The binder covered a mostly helical surface of the EIIA component of a cellobiose phosphotransferase system (PTS) from Lactobacillaceae. The patch ran from an acidic N-terminal stretch, along a row of methionines and an isoleucine, to a neighboring helix bearing leucine, tyrosine and histidine side chains.

Target sequence: MVEDERMQVIMGLIMHGGNAKSQAFQAIQLAKVGDFDGAKAAIAQADQSIKAAHDTQTDMLTKEAQGEHAKVDLYMVHAQDHVMNGITFRDLAVEMIAIYQKITDK

The binder was a nanobody (VHH) of 118 residues, with this starting sequence: QVQLQESGGGLVQPGGSLRLSCAASGFTFSDYIMSWVRQAPGEGREWVSSIFPDGDSTYYADSVKGRFTIARDNVKNTLYLLMDSLKSDDTAVYYCARYDFDAGEFSWGQGTQVTVSS

Structure prediction before any mutation:
């Protein structure tokens, strides 16, 4: 069923975005206590969550270019917001880790 | 104050079955999409299944489709997950979850441990 596949995409994107955010937050907490190797590993996990979301989006864009237009509704837009929030949070977490590194080096 | 209480987890052999329950209070249960989400040690949260307010619109992750059945009782404010043909990969803490699309937030319970081990 097309609706079954759409709900799986929607919930998958929400989970991938949420996982990225949670993993990036963990990275900040590890950097706060001086575990910069752990912080780097947590960012790598967040990047894998973002990649999973991106792969889903790339598949959808490929189908769009082939003429298989996906239905866009508020659920899909909302799921995309979670992905973008996860990406933004991960980018800020990298900057926060750099701040903690600089503080620790002094 | 949303309250979700999961139960029914345990240790089970591969191929076995479990029935999870979630008692809900503090909100109008019958108005919300309800979900099961699981988390294995050291991994991110994985969406498992969702059920819409009508009780007939059900959705499953590919990893559980055909093996798990989600159901709800809007009179008893209870969410269920019937798990059949359990595999070691199903080992996780299972959370009953209400996703509020307007707030962009999950509300979840404390979880119930499911362990599939020979």
């Amino acid at each position: 069923m097309v609706e079954d596949e759409r709900m799986q995409v929607i919930m998958g994107l929400i989970m991938h975005g949420g996982n990225a955010k949670s993993q990036a937050f963990q990275a900040i907490q590890l950097a706060k206590v001086g575990d910069f190797d752990g912080a780097k590993a947590a960012i790598a996990q967040a990047d894998q969550s973002i990649k999973a979301a991106h792969d889903t989006q790339t598949d959808m864009l490929t189908k769009e270019a082939q003429g298989e237009h996906a239905k866009v509704d508020l659920y899909m837009v909302h799921a995309q917001d979670h992905v973008m929030n996860g990406i933004t949070f991960r980018d800020l977490a990298v900057e926060m880790i750099a701040i903690y590194q600089k503080i620790t080096d002094k | 104050q949303v309250q979700l209480q999961e139960s029914g987890g345990g240790l089970v052999q591969p191929g076995g079955s479990l029935r999870l329950s979630c008692a809900a209070s503090g909100f109008t249960f019958s108005d919300y999409i309800m979900s099961w989400v699981r988390q294995a040690p050291g991994e991110g949260r994985e969406w498992v299944s969702s059920i819409f307010p009508d009780g007939d619109s059900t959705y499953y992750a590919d990893s559980v489709k055909g093996r798990f059945t989600i159901a709800r009782d809007n009179v008893k404010n209870t969410l269920y997950l019937l798990m059949d043909s359990l595999k070691s990969d199903d080992t996780a803490v299972y959370y009953c979850a209400r996703y509020d699309f307007d707030a962009g937030e999950f509300s979840w319970g404390q979880g119930t441990q499911v362990t599939v081990s020979s």

All structures and binding outcomes described here were computed, and none was measured in an experiment. Residues are numbered sequentially along each chain, without an antibody numbering scheme.

At the start, the binder's framework supplied much of the interface. Its Val37 lay against target Met15, and its Trp47 against Gln8, Met11 and Met15. Its Arg45 and Asp62 hydrogen-bonded to target Asn19 and Gln8, respectively, and its Lys65 formed a salt bridge with Asp4. In CDR2, Phe52 met target Met7, while Tyr59 covered Glu3, Asp4 and Met7. In CDR3, Tyr99, Phe101 and Phe106 gathered around target Ile14.

## Variant 1: positions 99 and 106

Changing the binder's Tyr99 to Arg and Phe106 to Pro was expected to reduce affinity greatly. Tyr99 had rested on target Ile14 and His82 and hydrogen-bonded to His78 and His82, while Phe106 had covered target Ile14 and Met15. The variant could not be placed reliably, but a charge and a rigid proline were plausibly poor replacements for aromatic rings over this nonpolar patch.

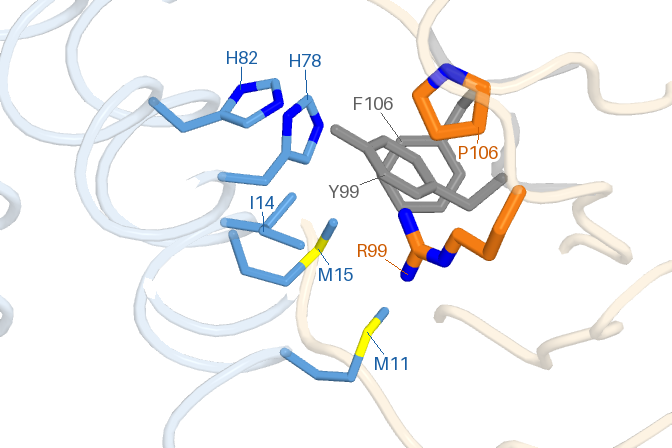
Tyr99 to Arg and Phe106 to Pro, overlaid on the earlier pose, with old side chains gray, new ones orange, and target Met11, Ile14, Met15, His78 and His82 blue. Here and below, any dashes link polar atoms that lie close in one sampled model; a bond that most other predictions lack is treated as absent in the text.

## Variant 2: position 59

Tyr59 to Trp, alone in CDR2, was expected to reduce affinity. The tyrosine had fitted against target Glu3, Asp4 and Met7. No dependable binding arrangement emerged for tryptophan, so its greater bulk was only a possible cause.

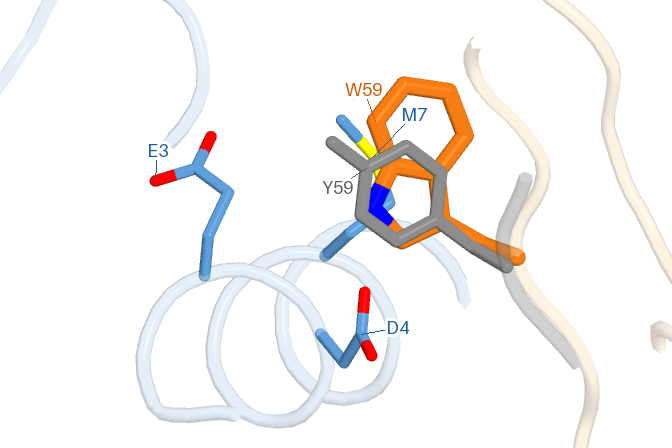
Tyr59 to Trp beside target Glu3, Asp4 and Met7.

## Variant 3: positions 35 and 59

Together, Ser35 to Gly in CDR1 and Tyr59 to Leu were expected to reduce affinity. Ser35 had only grazed target Met11, whereas Tyr59 had lain across the target's N-terminal stretch. Losing that ring and its hydroxyl may have mattered, although the variant's placement was uncertain and the two changes were not separated.

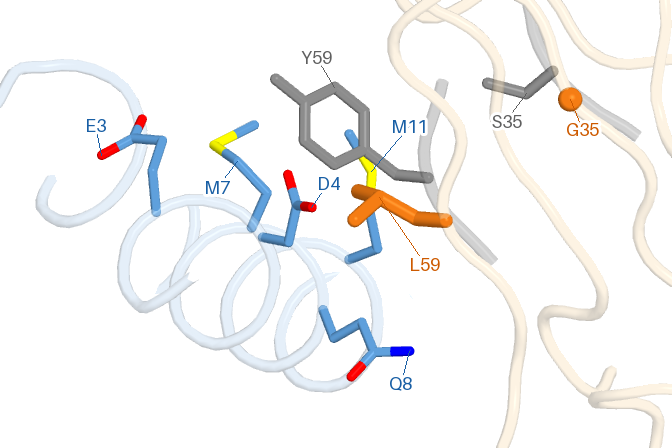
Ser35 to Gly and Tyr59 to Leu near target Glu3, Asp4, Met7, Gln8 and Met11.

## Variant 4: positions 52 and 102

With Phe52 to Leu and Asp102 to Pro, affinity was expected to stay about the same. The smaller leucine lost touch with target Met7, and the CDR3 proline brushed target His78, where aspartate had made no lasting contact. Binder Trp47 exchanged target Met15 for Met7, perhaps compensating, while binder Tyr99 stopped resting on His82. The starting sequence remained the best design so far.

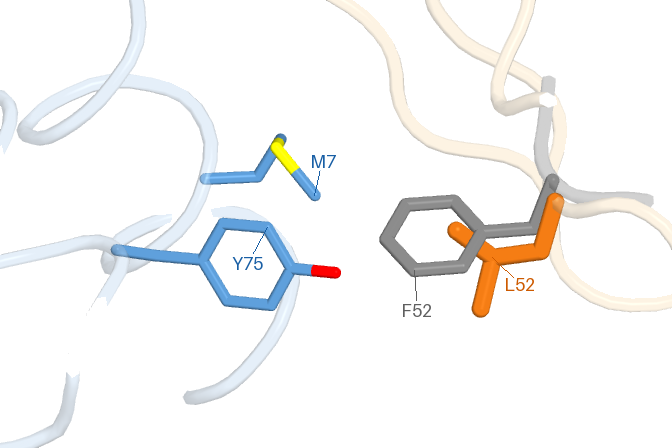
Phe52 to Leu with target Met7 and Tyr75.

## Variant 5: positions 53 and 101

Pro53 to Glu in CDR2, combined with Phe101 to His in CDR3, was expected to enhance affinity, and both changes were carried forward. Neither residue at position 53 made a persistent target contact. Phe101 had pressed against target Ile14, Tyr75 and His78, whereas histidine kept only the Tyr75 contact and a backbone hydrogen bond to His78.

Binder Tyr99 left target His82 and gained Tyr75, and binder Trp47 again traded Met15 for Met7. A smaller, more polar ring may have let CDR3 settle differently, though an indirect contribution from Glu53 could not be excluded.

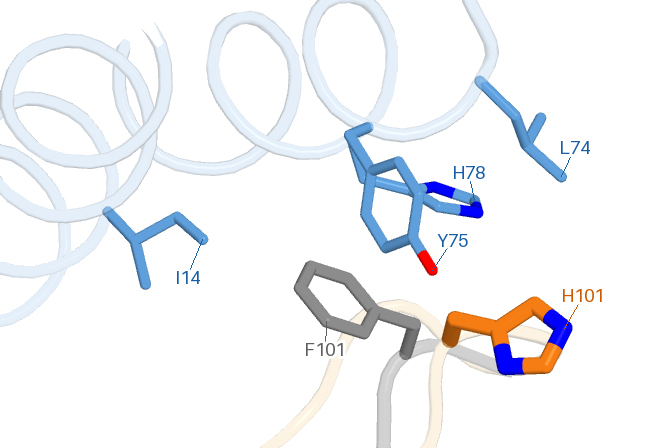
Phe101 to His among target Ile14, Leu74, Tyr75 and His78.

## Variant 6: positions 52 and 103

The next variant paired Phe52 to Leu with Ala103 to Ser and was expected to enhance affinity, becoming the best design so far. Leucine again gave up target Met7. Serine lightly touched target His78, which alanine had not, and binder Gly104 gained a backbone hydrogen bond to that histidine. This closer engagement of CDR3 was a plausible explanation, but neither change was tested alone.

In this design, binder His101 also reached target Leu74, and binder Tyr59 hydrogen-bonded to the backbone of target Val2.

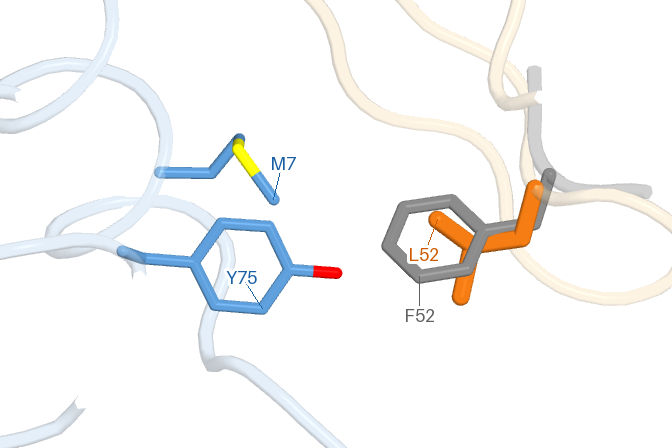
Phe52 to Leu near target Met7 and Tyr75.

## Variant 7: positions 101 and 103

His101 to Phe with Ser103 to Thr was expected to reduce affinity sharply. Phenylalanine lay against target Tyr75 and His78 but lacked histidine's Leu74 contact and backbone hydrogen bond, and threonine lost serine's light touch on His78. Binder Ile33 came off target Tyr75 and binder Tyr59 off Val2, suggesting a wider shift that the returning salt bridge from binder Lys65 to target Asp4 did not offset.

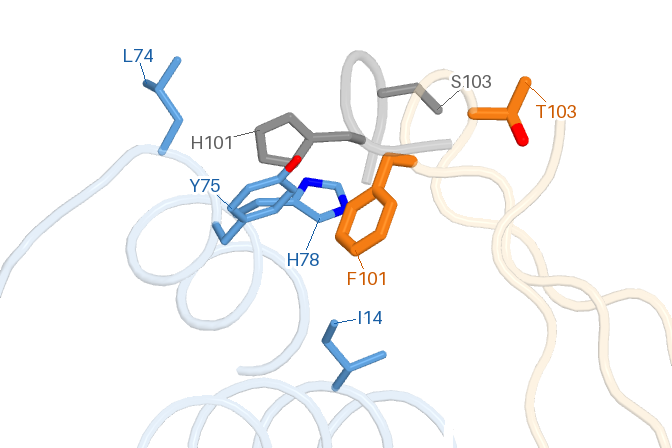
His101 to Phe and Ser103 to Thr with target Ile14, Leu74, Tyr75 and His78.

## Variant 8: positions 59 and 102

A large reduction in affinity was expected from Tyr59 to Asn plus Asp102 to Ser. Asparagine kept the bond to the target Val2 backbone and added one to Asp4, but of tyrosine's close packing it retained only Met7. Ser102 merely skimmed target His78, and the backbone bonds from binder positions 102 and 104 to that histidine disappeared. The new polar contact apparently could not make up for these losses.

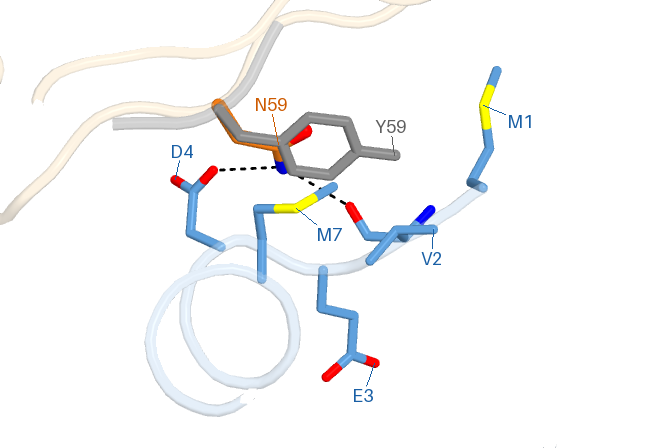
Tyr59 to Asn beside target Met1, Val2, Glu3, Asp4 and Met7.

## Variant 9: positions 52 and 101

Changing Leu52 to Phe and His101 to Phe restored two starting residues and was expected to reduce affinity substantially. Phe52 regained target Met7, while Phe101 again leaned on target Tyr75 and His78 without the Leu74 contact or backbone bond. Binder Ile33 and Tyr99 both lost Tyr75, and binder Asp62 lost its hydrogen bond to Gln8, despite added contacts at target Glu3 and Asp4. The resemblance to variant 7 pointed toward position 101.

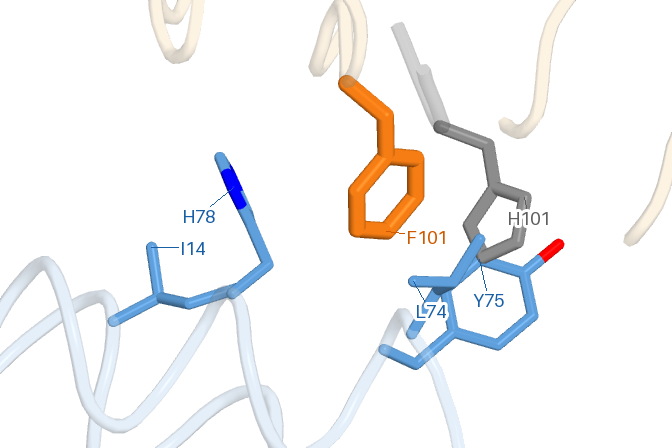
His101 to Phe among target Ile14, Leu74, Tyr75 and His78.

## Variant 10: positions 102 and 104

In CDR3, Asp102 to Ile and Gly104 to Asn were expected to reduce affinity greatly. Asp102 had made a backbone hydrogen bond to target His78, and Gly104 had made them to His78 and His82. Isoleucine hardly reached His78, while asparagine lay against both histidines and bonded to His82 through its side chain. Binder Tyr59 also lost target Val2, and binder His101 lost Leu74. Side-chain contacts seemed a poor substitute for the close approach of the loop's backbone.

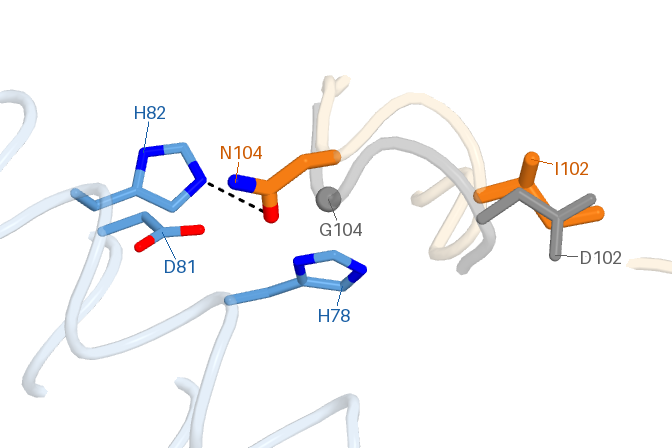
Asp102 to Ile and Gly104 to Asn with target His78, Asp81 and His82.

## Variant 11: positions 102 and 103

Reduced affinity was expected for Asp102 to Lys with Ser103 to Leu. Both new residues only brushed target His78, and the backbone bonds to it from binder positions 102 and 104 were lost. Binder His101 left target Leu74, although binder Tyr59 gained Glu3. The reversed charge or the added bulk may have altered the loop's shape.

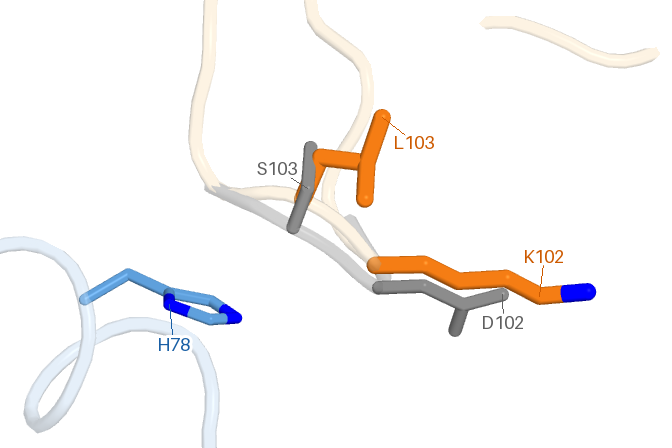
Asp102 to Lys and Ser103 to Leu near target His78.

## Variant 12: positions 104 and 105

Gly104 to Asn, this time with Glu105 to Arg, was expected to reduce affinity strongly. Asparagine contacted target His78 and His82 and hydrogen-bonded to His82, but lacked glycine's backbone bond to His78. Arginine lost glutamate's faint contact with His82. Glycine permits backbone shapes that most residues disfavor, which may explain why both variants containing Asn104 fared badly, though each carried a second change.

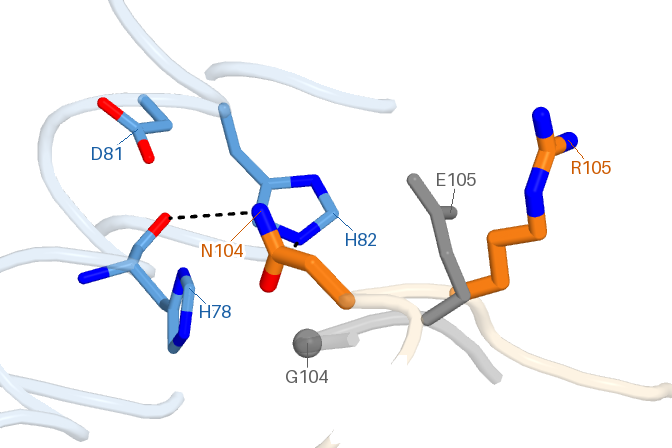
Gly104 to Asn and Glu105 to Arg with target His78, Asp81 and His82.

## Variant 13: positions 59 and 99

Combining Tyr59 to Phe with Tyr99 to Asp was expected to reduce affinity by a wide margin. Without a hydroxyl, Phe59 could not bond to the target Val2 backbone, and it rested on Glu3 and Met7. Asp99 gave up tyrosine's contacts with target Ile14 and Tyr75 and scarcely met His78. Binder His101 lost Leu74, and both it and Gly104 lost their backbone bonds to His78. Salt bridges from binder Lys65 to target Asp4 and from binder Glu105 to target Lys21 evidently did not compensate.

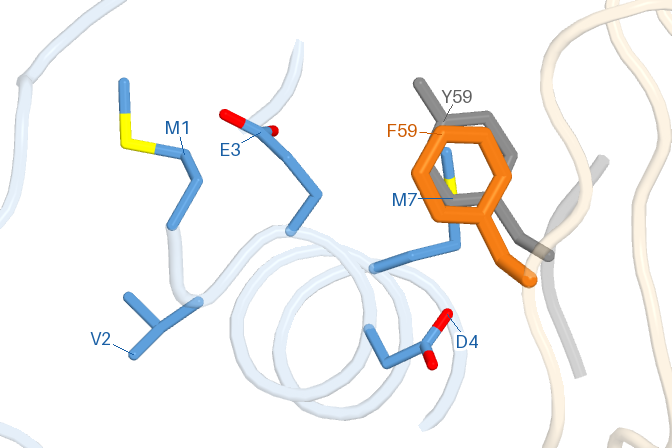
Tyr59 to Phe beside target Met1, Val2, Glu3, Asp4 and Met7.

## Variant 14: position 105

On its own, Glu105 to Met was expected to reduce affinity greatly. This CDR3 glutamate had only grazed target His82, and the methionine variant had no trustworthy placement. The contacts did not explain so large an effect.

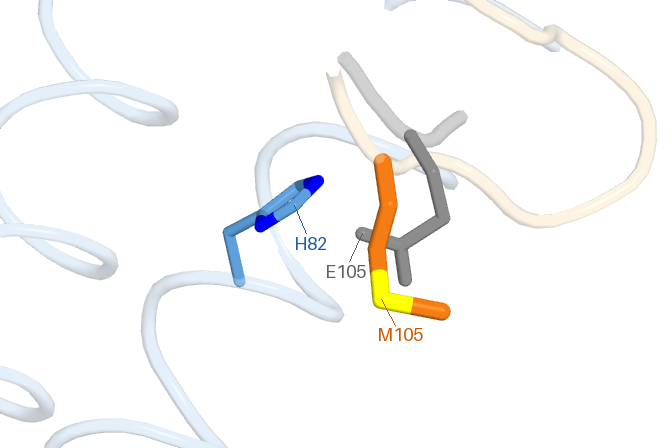
Glu105 to Met, overlaid on the earlier pose, near target His82.

## Variant 15: positions 59 and 104

Tyr59 to Lys and Gly104 to Ser were together expected to reduce affinity severely. Tyrosine had covered target Val2, Asp4 and Met7, and glycine had made backbone bonds to target His78 and His82. The new contacts could not be determined with confidence, but the pair may have disturbed both regions at once.

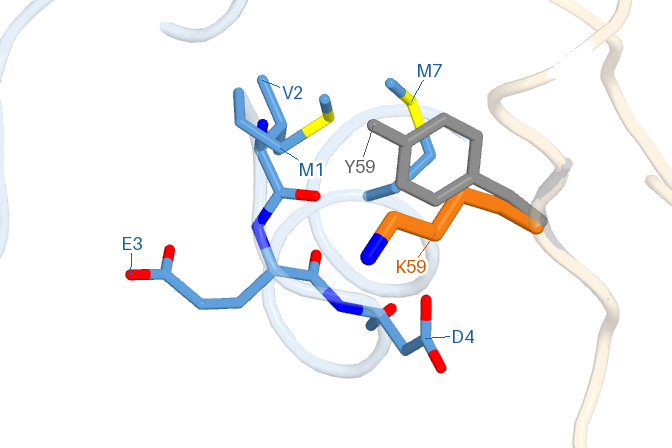
Tyr59 to Lys, overlaid on the earlier pose, with target Met1, Val2, Glu3, Asp4 and Met7.

## Variant 16: position 33

The single CDR1 change Ile33 to Leu was expected to enhance affinity, and this variant replaced variant 6 as the best design so far. Both side chains lay against target Tyr75, and no contacts changed elsewhere to explain the gain. Leucine branches farther from the backbone than isoleucine does, which may have allowed a snugger fit against the ring.

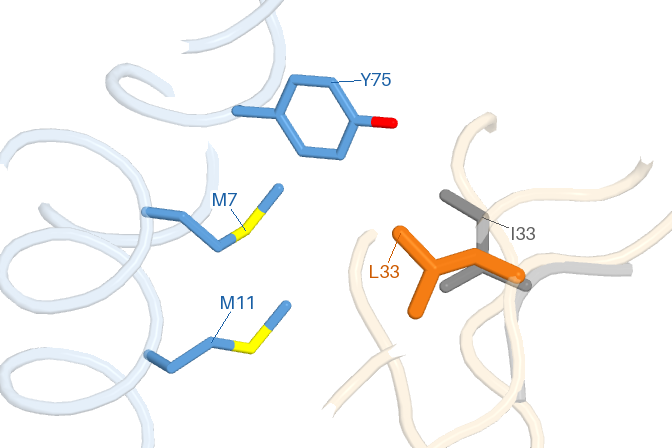
Ile33 to Leu with target Met7, Met11 and Tyr75.

## Variant 17: positions 101 and 103

Relative to variant 16, His101 to Phe with Ser103 to Tyr was expected to reduce affinity sharply. Phe101 again met target Tyr75 and His78 without the Leu74 contact or backbone bond, and Tyr103 lost serine's slight contact with His78. Binder Leu33 came off target Tyr75 and binder Tyr59 off Val2, while contacts were added at target Glu3, Asp4 and Gln8. This recurring pattern strengthened the inference that phenylalanine at position 101 seated the binder less favorably.

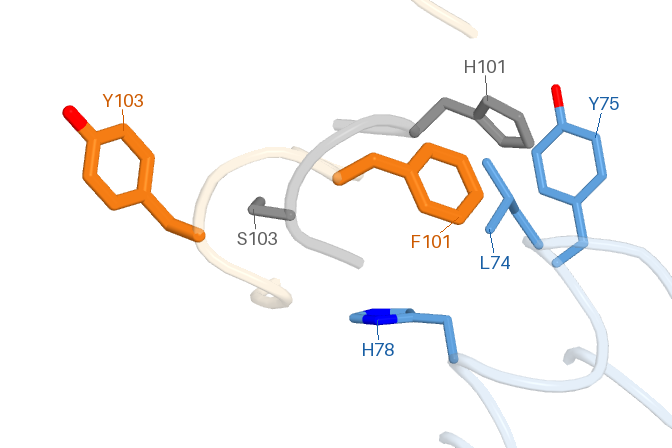
His101 to Phe and Ser103 to Tyr with target Leu74, Tyr75 and His78.

## What the predictions favored

Variant 16 was the best design overall. It carried Ile33 to Leu, Phe52 to Leu, Pro53 to Glu, Phe101 to His and Ala103 to Ser. Together these were expected to enhance affinity greatly over the start, and the interface was predicted with confidence.

Final sequence: QVQLQESGGGLVQPGGSLRLSCAASGFTFSDYLMSWVRQAPGEGREWVSSILEDGDSTYYADSVKGRFTIARDNVKNTLYLLMDSLKSDDTAVYYCARYDHDSGEFSWGQGTQVTVSS

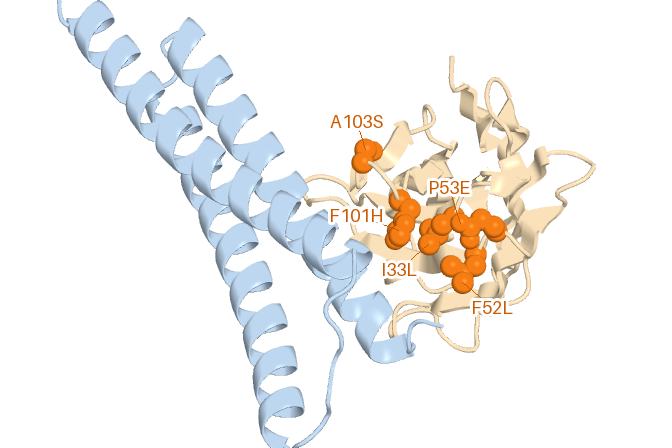
The whole final complex, with the target pale blue, the binder pale orange and side chains that differ from the start as orange spheres.

Over the target's Met7, Met11, Ile14 and Met15, the predicted interface relied on nonpolar and aromatic cover from binder Val37, Trp47, Tyr99, Phe106 and Trp108. Hydrogen bonds from binder Arg45 to target Asn19 and from binder Asp62 to target Gln8 flanked this patch, although these framework positions were never varied. At the target's N-terminus, the predictions favored tyrosine at binder position 59, offering both a ring and a hydroxyl. Around target Tyr75, they favored leucine at binder position 33, tyrosine at 99 and histidine at 101.

At target His78 and His82, the predictions favored a CDR3 that could make backbone hydrogen bonds, with aspartate at 102, a small serine at 103, glycine at 104 and glutamate retained at 105. They disfavored variants that replaced Tyr59, put a charge at 99, restored phenylalanine at 101 or added bulk at 103 or 104, though most of this evidence came from paired changes. Extra salt bridges did not rescue predicted affinity when the close fit against target Tyr75 and His78 was disturbed.